# A nanobody against a Schistosoma haematobium protein-tyrosine-phosphatase

The target, a protein-tyrosine-phosphatase from Schistosoma haematobium: MDEIIPGLWLGPMPFAENISVLKRNGIMSILTLDILPLDCNVFKGFNMKFLYLRDEPSQDLLEILEDALSFIDESIKNNSNILVHCAMGVSRSASVVIAYLMRRNHLSYEEAYNIVSTKRSIL

The starting nanobody, numbered sequentially rather than by an antibody scheme: QVQLQESGGGLVQAGGSLRLSCAASGSISSLLYVGWYRQAPGKEREQVAGIFFTGLTRYADSVKGRFTISRDNDTVYLQMNSLKPEDTAVYYCAAATPGGISPRGRPDYWGQGTQVTVSS

Predicted structure:
Amino acid sequence: MDEIIPGLWLGPMPFAENISVLKRNGIMSILTLDILPLDCNVFKGFNMKFLYLRDEPSQDLLEILEDALSFIDESIKNNSNILVHCAMGVSRSASVVIAYLMRRNHLSYEEAYNIVSTKRSIL
Amino acid sequence: QVQLQESGGGLVQAGGSLRLSCAASGSISSLLYVGWYRQAPGKEREQVAGIFFTGLTRYADSVKGRFTISRDNDTVYLQMNSLKPEDTAVYYCAAATPGGISPRGRPDYWGQGTQVTVSS
């Protein structure tokens, strides 16, 4: 997982063995963009949000963006570092982080994409 | 704030083609979504096609394979092929910005519309 801007992390789905790494990086919030939520018993103590999002053209990304961006913004404002992820950890979660940067920093898509692509080790 | 201006509507015979354009006051790459919607007389406004900031496109089932959405820096296009009389409607361009998204993901900004009439 990669820190895109201070406090905002992008990565694949975390497992129980990743909890120590999450806490070590100050991550106390998790946004899950997937067909299934994380197990709340495994990730007890995290501020978690689940938004249902299939990887299909018919899925309306626009329907979930306000909820996603508000959760990211609230986490950052409360000094809680946040992980944004989906099952395989790239296209869907990256799209939400790009949209957040476009809102927060008044960036074009290309500018926000370049920030994310520079910090991500995965194409 | 974004301004949208549609053009390219008109009268065409069934089986014909039209290309609609939606000019945005700024760069399309600064928008989260641009879509084409239509409203026939006595019917509700329906989504026809849309393009997200990622380049992902979507289409209503009634137009798949006949309509194609595309974009350049400041303009979104709807290429309409194999037109049918049931495609007759006012076509609207609409956009969502990063600054705010309406409840349920509806676009906040709308053009004034352009009439498309398909004669049999």
């Amino acid at each position: 997982m990669d820190e895109i801007i201070p406090g905002l992390w992008l990565g694949p789905m975390p497992f129980a063995e990743n909890i120590s790494v999450l806490k070590r990086n100050g991550i106390m919030s998790i946004l899950t963009l997937d067909i299934l939520p994380l197990d709340c018993n495994v990730f007890k103590g995290f501020n978690m949000k689940f938004l249902y999002l299939r990887d299909e053209p018919s899925q309306d990304l626009l329907e979930i963006l306000e909820d996603a961006l508000s959760f990211i913004d609230e986490s950052i404002k409360n000094n809680s570092n946040i992980l944004v992820h989906c099952a395989m950890g790239v296209s869907r979660s990256a799209s939400v982080v790009i949209a957040y940067l476009m809102r927060r920093n008044h960036l074009s898509y290309e500018e926000a994409y370049n920030i994310v692509s520079t910090k991500r080790s995965i194409l | 704030q974004v301004q949208l201006q549609e053009s390219g509507g008109g009268l065409v015979q069934a089986g014909g083609s039209l290309r609609l354009s939606c000019a945005a006051s700024g760069s399309i790459s600064s928008l989260l979504y641009v879509g084409w919607y239509r409203q026939a007389p006595g019917k509700e406004r329906e989504q026809v096609a849309g393009i997200f900031f990622t380049g992902l496109t979507r289409y209503a089932d009634s137009v798949k394979g006949r309509f194609t959405i595309s974009r350049d820096n400041d303009t979104v296009y709807l290429q309409m092929n194999s037109l049918k009389p049931e495609d007759t409607a006012v076509y609207y361009c609409a956009a969502a910005t990063p600054g705010g998204i309406s409840p349920r993901g509806r676009p906040d900004y709308w053009g004034q519309g352009t009439q498309v009439t398909v004669s049999s």

Every structure and binding outcome here is a computed prediction, and nothing has been measured.

## CDR1 and CDR2 around target Tyr109

What does S29D do in CDR1? The mutant comes out far behind the starting design in the prediction. Binder Ser29 makes a backbone-to-backbone hydrogen bond with target Tyr109 and another hydrogen bond to Glu110, whereas the mutant cannot be placed reliably. This closely bonded spot may need a small, neutral side chain.

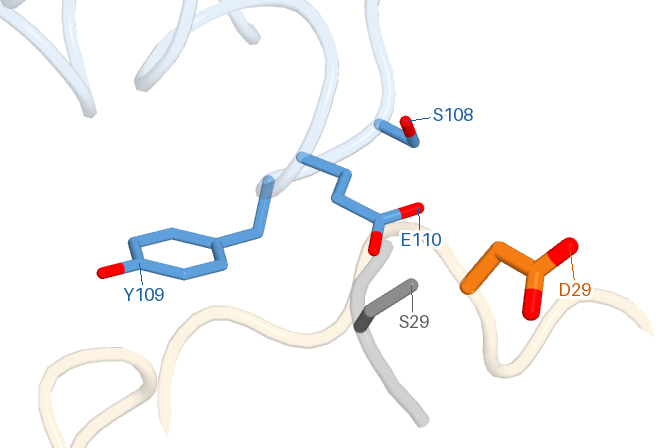
S29D beside target Ser108, Tyr109 and Glu110, with the old side chain gray, the new one orange and target residues blue. These views use one predicted model apiece and draw its polar contacts as dashes; the text goes by what most predictions agree on, which may be fewer bonds.

How do F53Y, T54V and G105Q fare together? They make a much poorer predicted binder, with no dependable pose. Binder Phe53 normally nestles among target Leu61, Ser95, Ile98, Ala99 and Tyr109. Thr54 only grazes target Ser95 and Tyr109, as Gly105 does Leu62 and Glu63. This mutant alone cannot tell us which swap matters.

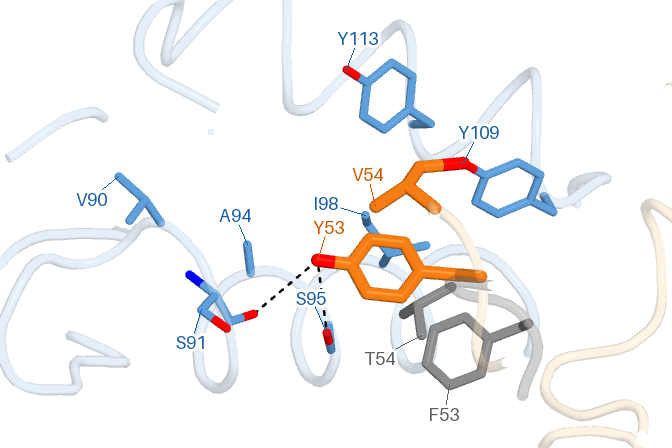
F53Y and T54V near target Ser95, Ile98 and Tyr109.

And F53Y by itself? It too falls far behind in the prediction, again without a clear pose. Tyrosine adds only a hydroxyl to the binder's ring, but the surrounding pocket is largely hydrophobic and may offer that group neither room nor a hydrogen-bond partner. This swap is enough to account for the previous result.

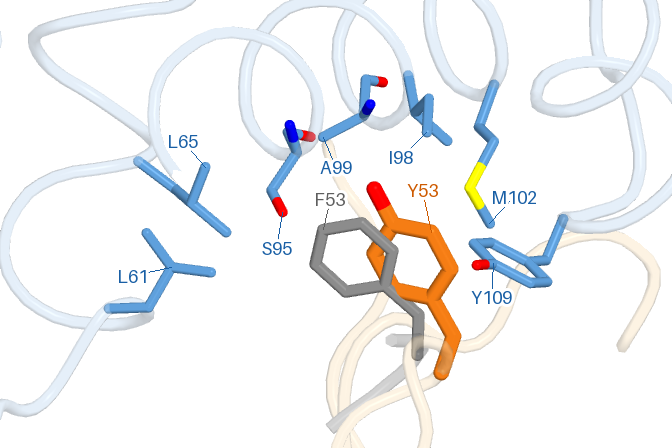
F53Y laid onto the earlier design's pose, among target Leu61, Ile98, Ala99 and Tyr109.

## The loops facing target Leu62 and Arg103

What happens with F52M, R58S and G100A? This mutant comes out ahead in the prediction and becomes the best design so far. Binder Phe52 rested against target Leu62, while the flexible Met52 reaches both Leu61 and Leu62. Binder Arg58 gives up a salt bridge to target Asp60, and its replacement merely brushes the target's own Ser58. Binder Ala100 grazes target Arg103, where glycine had no steady contact. Wider hydrophobic coverage may help, though the swaps cannot be separated.

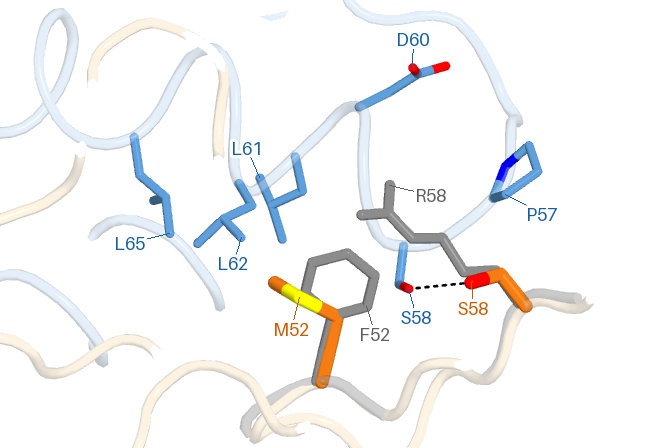
F52M and R58S near target Ser58, Asp60, Leu61 and Leu62.

What about two arginines in CDR3, P98R and G105R? The result is a far poorer predicted binder than the best design so far, and its position on the target is uncertain. Binder Pro98 had lain against target Met102 and Arg103, with a backbone hydrogen bond to the latter. Arginine there plausibly loosens the loop and brings like charges together. The other swap could also contribute, by putting a long side chain where Gly105 skimmed target Leu62 and Glu63.

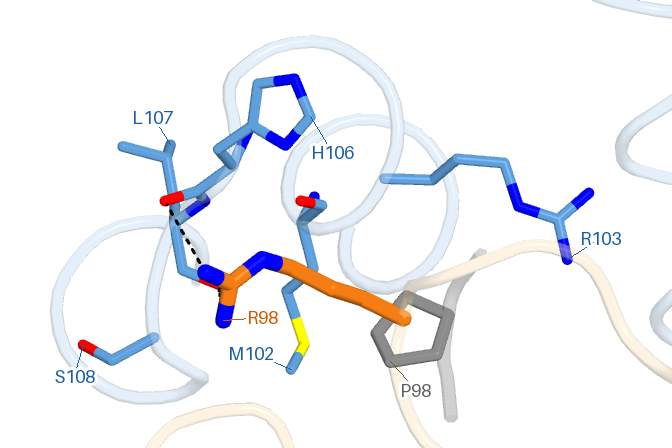
P98R beside target Met102, Arg103 and His106.

Where do S29K, T54S and I101F lead? They land far behind in the prediction, with no trustworthy pose. The swaps alter the binder's hydrogen-bonding Ser29, its lightly touching Thr54, and Ile101, which sits against target Leu62, Leu65 and Glu66. Either charge at position 29 has now accompanied a large loss, consistent with a need for something small and neutral, although the bulky Phe101 could also be responsible.

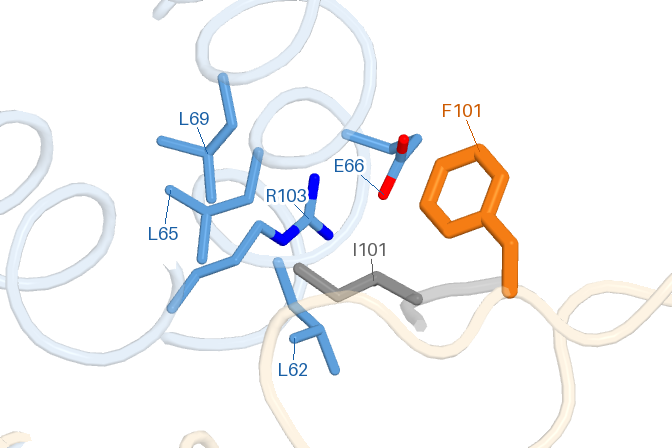
I101F laid onto the earlier design's pose, near target Leu62, Leu65 and Glu66.

How does CDR2 respond to M52Q, F53L and L56V? Predicted binding is much poorer, and no convincing pose emerges. Glutamine puts a polar amide where binder Met52 covered two target leucines. Leucine replaces the Phe53 ring, whose pocket in the best design so far also includes target Met102. Binder Leu56 had no steady contact in that design, so the first two swaps are the likelier causes.

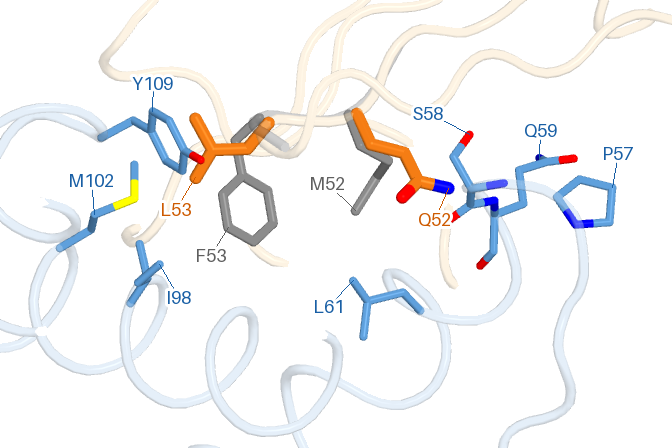
F53L and M52Q laid onto the earlier design's pose, near target Leu61, Ile98, Met102 and Tyr109.

What comes of S58K with G99T? The pair gives a better predicted binder, and both swaps join the best design so far. Binder Lys58 only brushes target Ser58, just as the serine did, and binder Thr99 keeps glycine's faint touch on target Arg103. The contacts do not explain the gain.

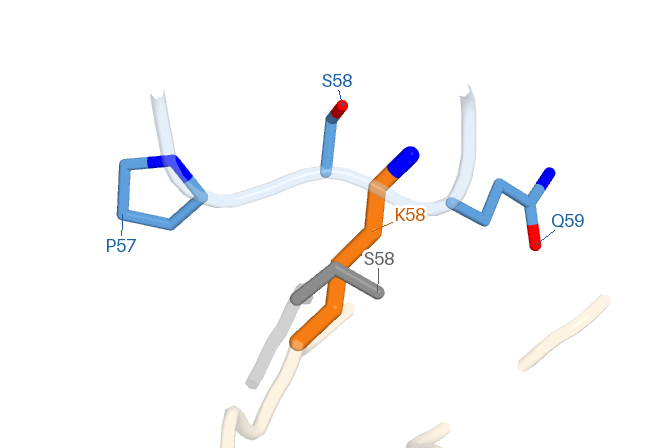
S58K near target Pro57, Ser58 and Gln59.

## CDR1 and CDR3 along the target's Leu62 helix

What is the effect of L32F, Y33D and T99S? The mutant trails by a wide margin in the prediction and has no reliable placement. Binder Leu32 had fitted against target Ala99 and Met102, and Tyr33 against Leu62, while Thr99 hardly met Arg103. A larger ring may crowd the first site, and aspartate would put a charge against a leucine at the second, but neither effect is isolated.

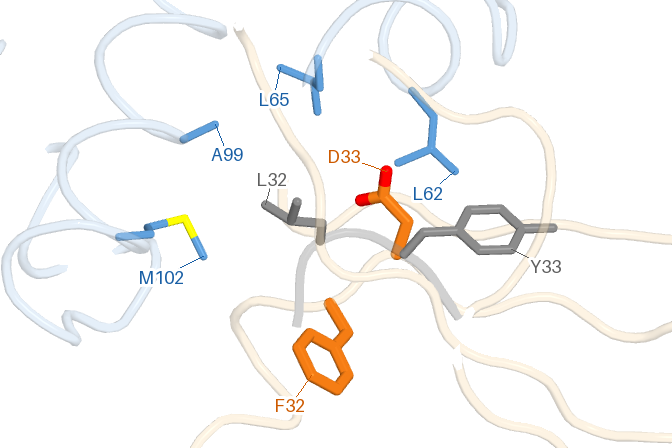
L32F and Y33D laid onto the earlier design's pose, near target Leu62, Leu65, Ala99 and Met102.

What does I101Y change? It makes a poorer predicted binder. Binder Ile101 touches both Leu65 and Glu66 of the target, whereas tyrosine keeps only Glu66. Binder Leu32 picks up contact with Leu65, apparently without making up the difference. Together with the earlier Phe101 mutant, this suggests that a branched aliphatic side chain fits here better than a ring.

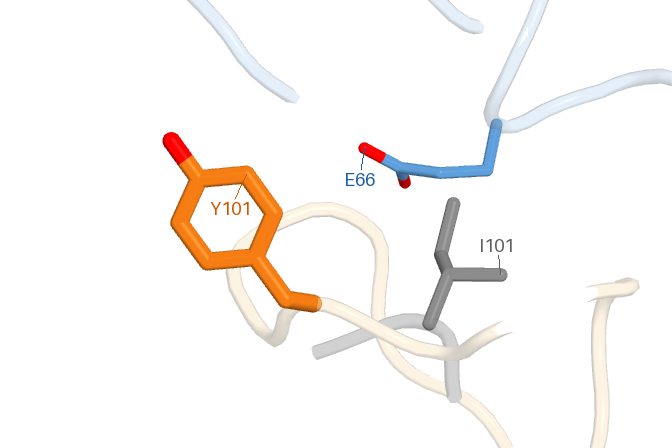
I101Y beside target Glu66, with the old binder laid onto the new pose.

How about R104W? This one comes out behind in the prediction. At binder position 104, arginine and tryptophan alike make only glancing contact with target Glu63. Losing a positive charge near that acid might matter, but the contacts themselves show no cause.

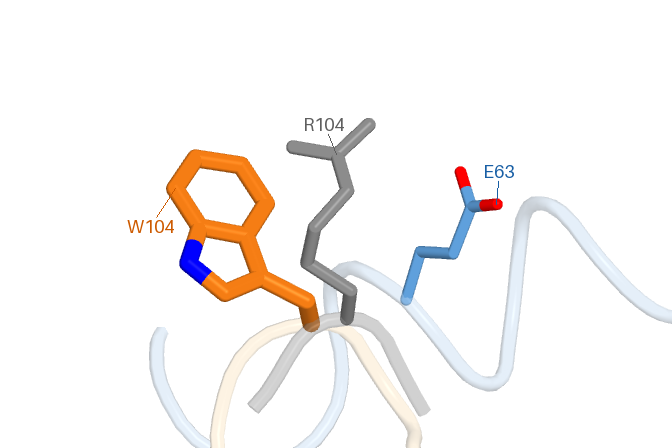
R104W next to target Glu63.

What does one extra methyl group, G105A, do? The mutant is a poorer predicted binder. Binder Gly105 scarcely reached target Leu62 and Glu63, while alanine presses against both and against Gln59, so added contact need not mean a better design. Glycine may permit a loop shape or close approach that side chains hinder, which would also fit the mutants carrying glutamine and arginine here.

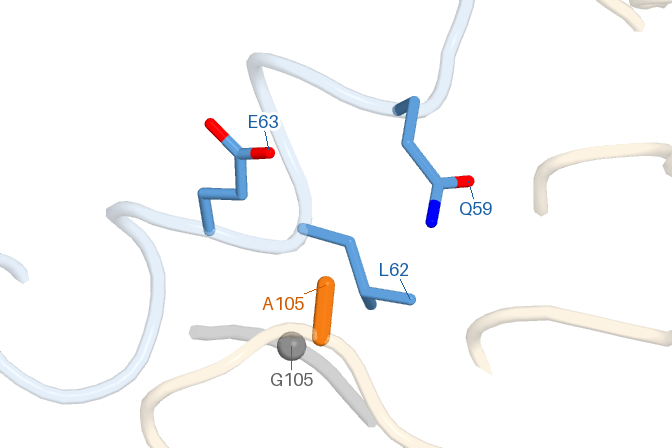
G105A against target Gln59, Leu62 and Glu63.

## From the target's Leu107 loop to the central pocket

Turning to CDR1, what does S30Y do? It comes out ahead in the prediction and is kept in the best design so far. Binder Ser30 made only faint contact with target Met102 and Ser108, but tyrosine lies against Leu107 and Ser108. The ring probably helps by covering loop surface that serine is too short to reach. At the rim of the interface, its hydroxyl can presumably stay in water.

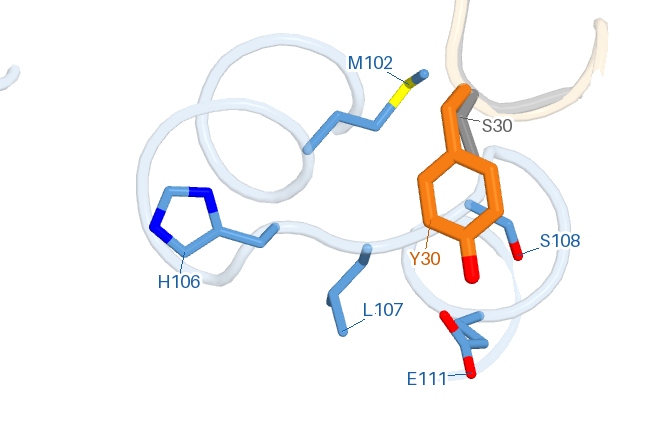
S30Y near target Met102, His106, Leu107 and Ser108.

How do L31W, Y33K and R104S compare? Together they fall behind in the prediction. Binder Trp31 grazes target Met102 just as leucine did, Lys33 takes over tyrosine's contact with Leu62, and Ser104 loses arginine's light touch on Glu63. Elsewhere, binder Tyr30 gains target His106 and Leu32 gains Leu62, but Met52 loses Leu61 and Ala96 loses Leu62. That reshuffling may leave the target's leucines less snugly covered, though no single swap can be blamed.

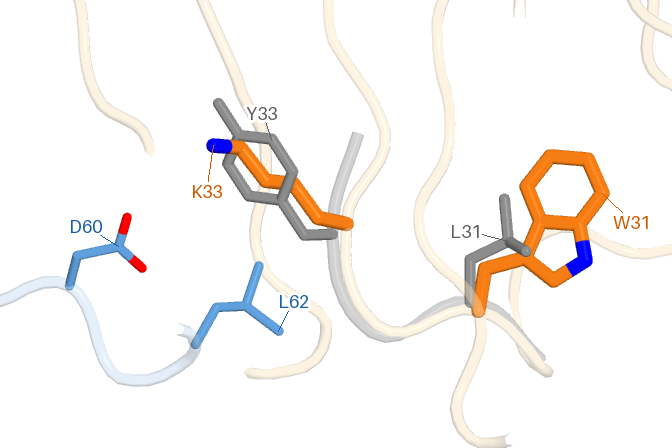
Y33K and L31W, with target Asp60 and Leu62.

What happens when F53L is paired with T57V? The mutant is a far poorer predicted binder. Binder Phe53 contacts target Leu61, Ser95, Ile98, Ala99, Met102 and Tyr109, and leucine retains only Tyr109. Binder Val57 brushes target Pro57 much as threonine did. An underfilled pocket is the likely cause, although F53L is never tested alone.

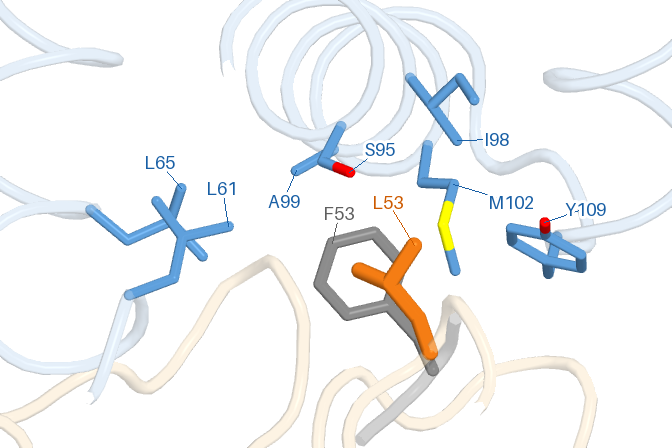
F53L among target Leu61, Ser95, Ile98, Ala99, Met102 and Tyr109.

## What this target wants from a binder

The best design overall carries S30Y, F52M, R58K, G99T and G100A relative to the start. It is a far better predicted binder, and its interface is modelled with confidence.

Its sequence: QVQLQESGGGLVQAGGSLRLSCAASGSISYLLYVGWYRQAPGKEREQVAGIMFTGLTKYADSVKGRFTISRDNDTVYLQMNSLKPEDTAVYYCAAATPTAISPRGRPDYWGQGTQVTVSS

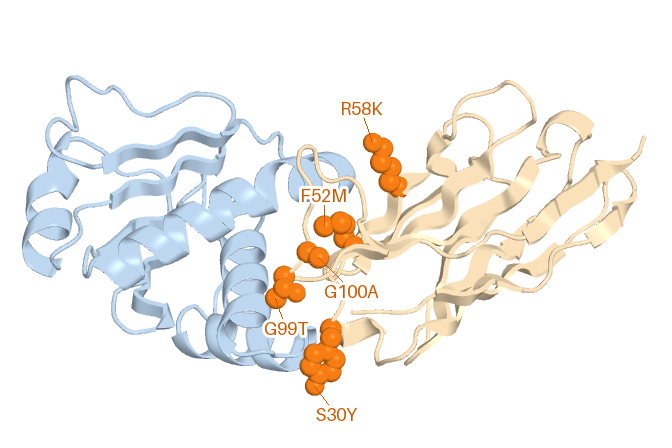
The whole final complex, with the target pale blue, the binder pale orange and side chains that differ from the start as orange spheres.

Above all, the predictions favor phenylalanine at binder position 53, filling the pocket between target Leu61, Ser95, Ile98, Ala99, Met102 and Tyr109. Around it they favor hydrophobic cover: binder Met52 on target Leu61 and Leu62, Tyr33 and Ala96 on Leu62, Leu32 on Met102, and Leu56 on Pro57. Support for these surrounding residues comes from contacts and grouped swaps, so it is less direct.

At the rim, the predictions favor a small, neutral Ser29 in the binder, bonded backbone to backbone with target Tyr109, and an aromatic Tyr30 over target Leu107 and Ser108. In CDR3, they favor Pro98 against target Met102 and Arg103, with its backbone hydrogen bond, along with aliphatic Ile101 by target Glu66, Arg104 near Glu63 and glycine at 105. The starting salt bridge to target Asp60 appears dispensable.

The predictions argue against a hydroxyl or a smaller side chain at binder position 53, a charge at 29, a ring at 101, the loss of arginine at 104, and even a methyl group at 105.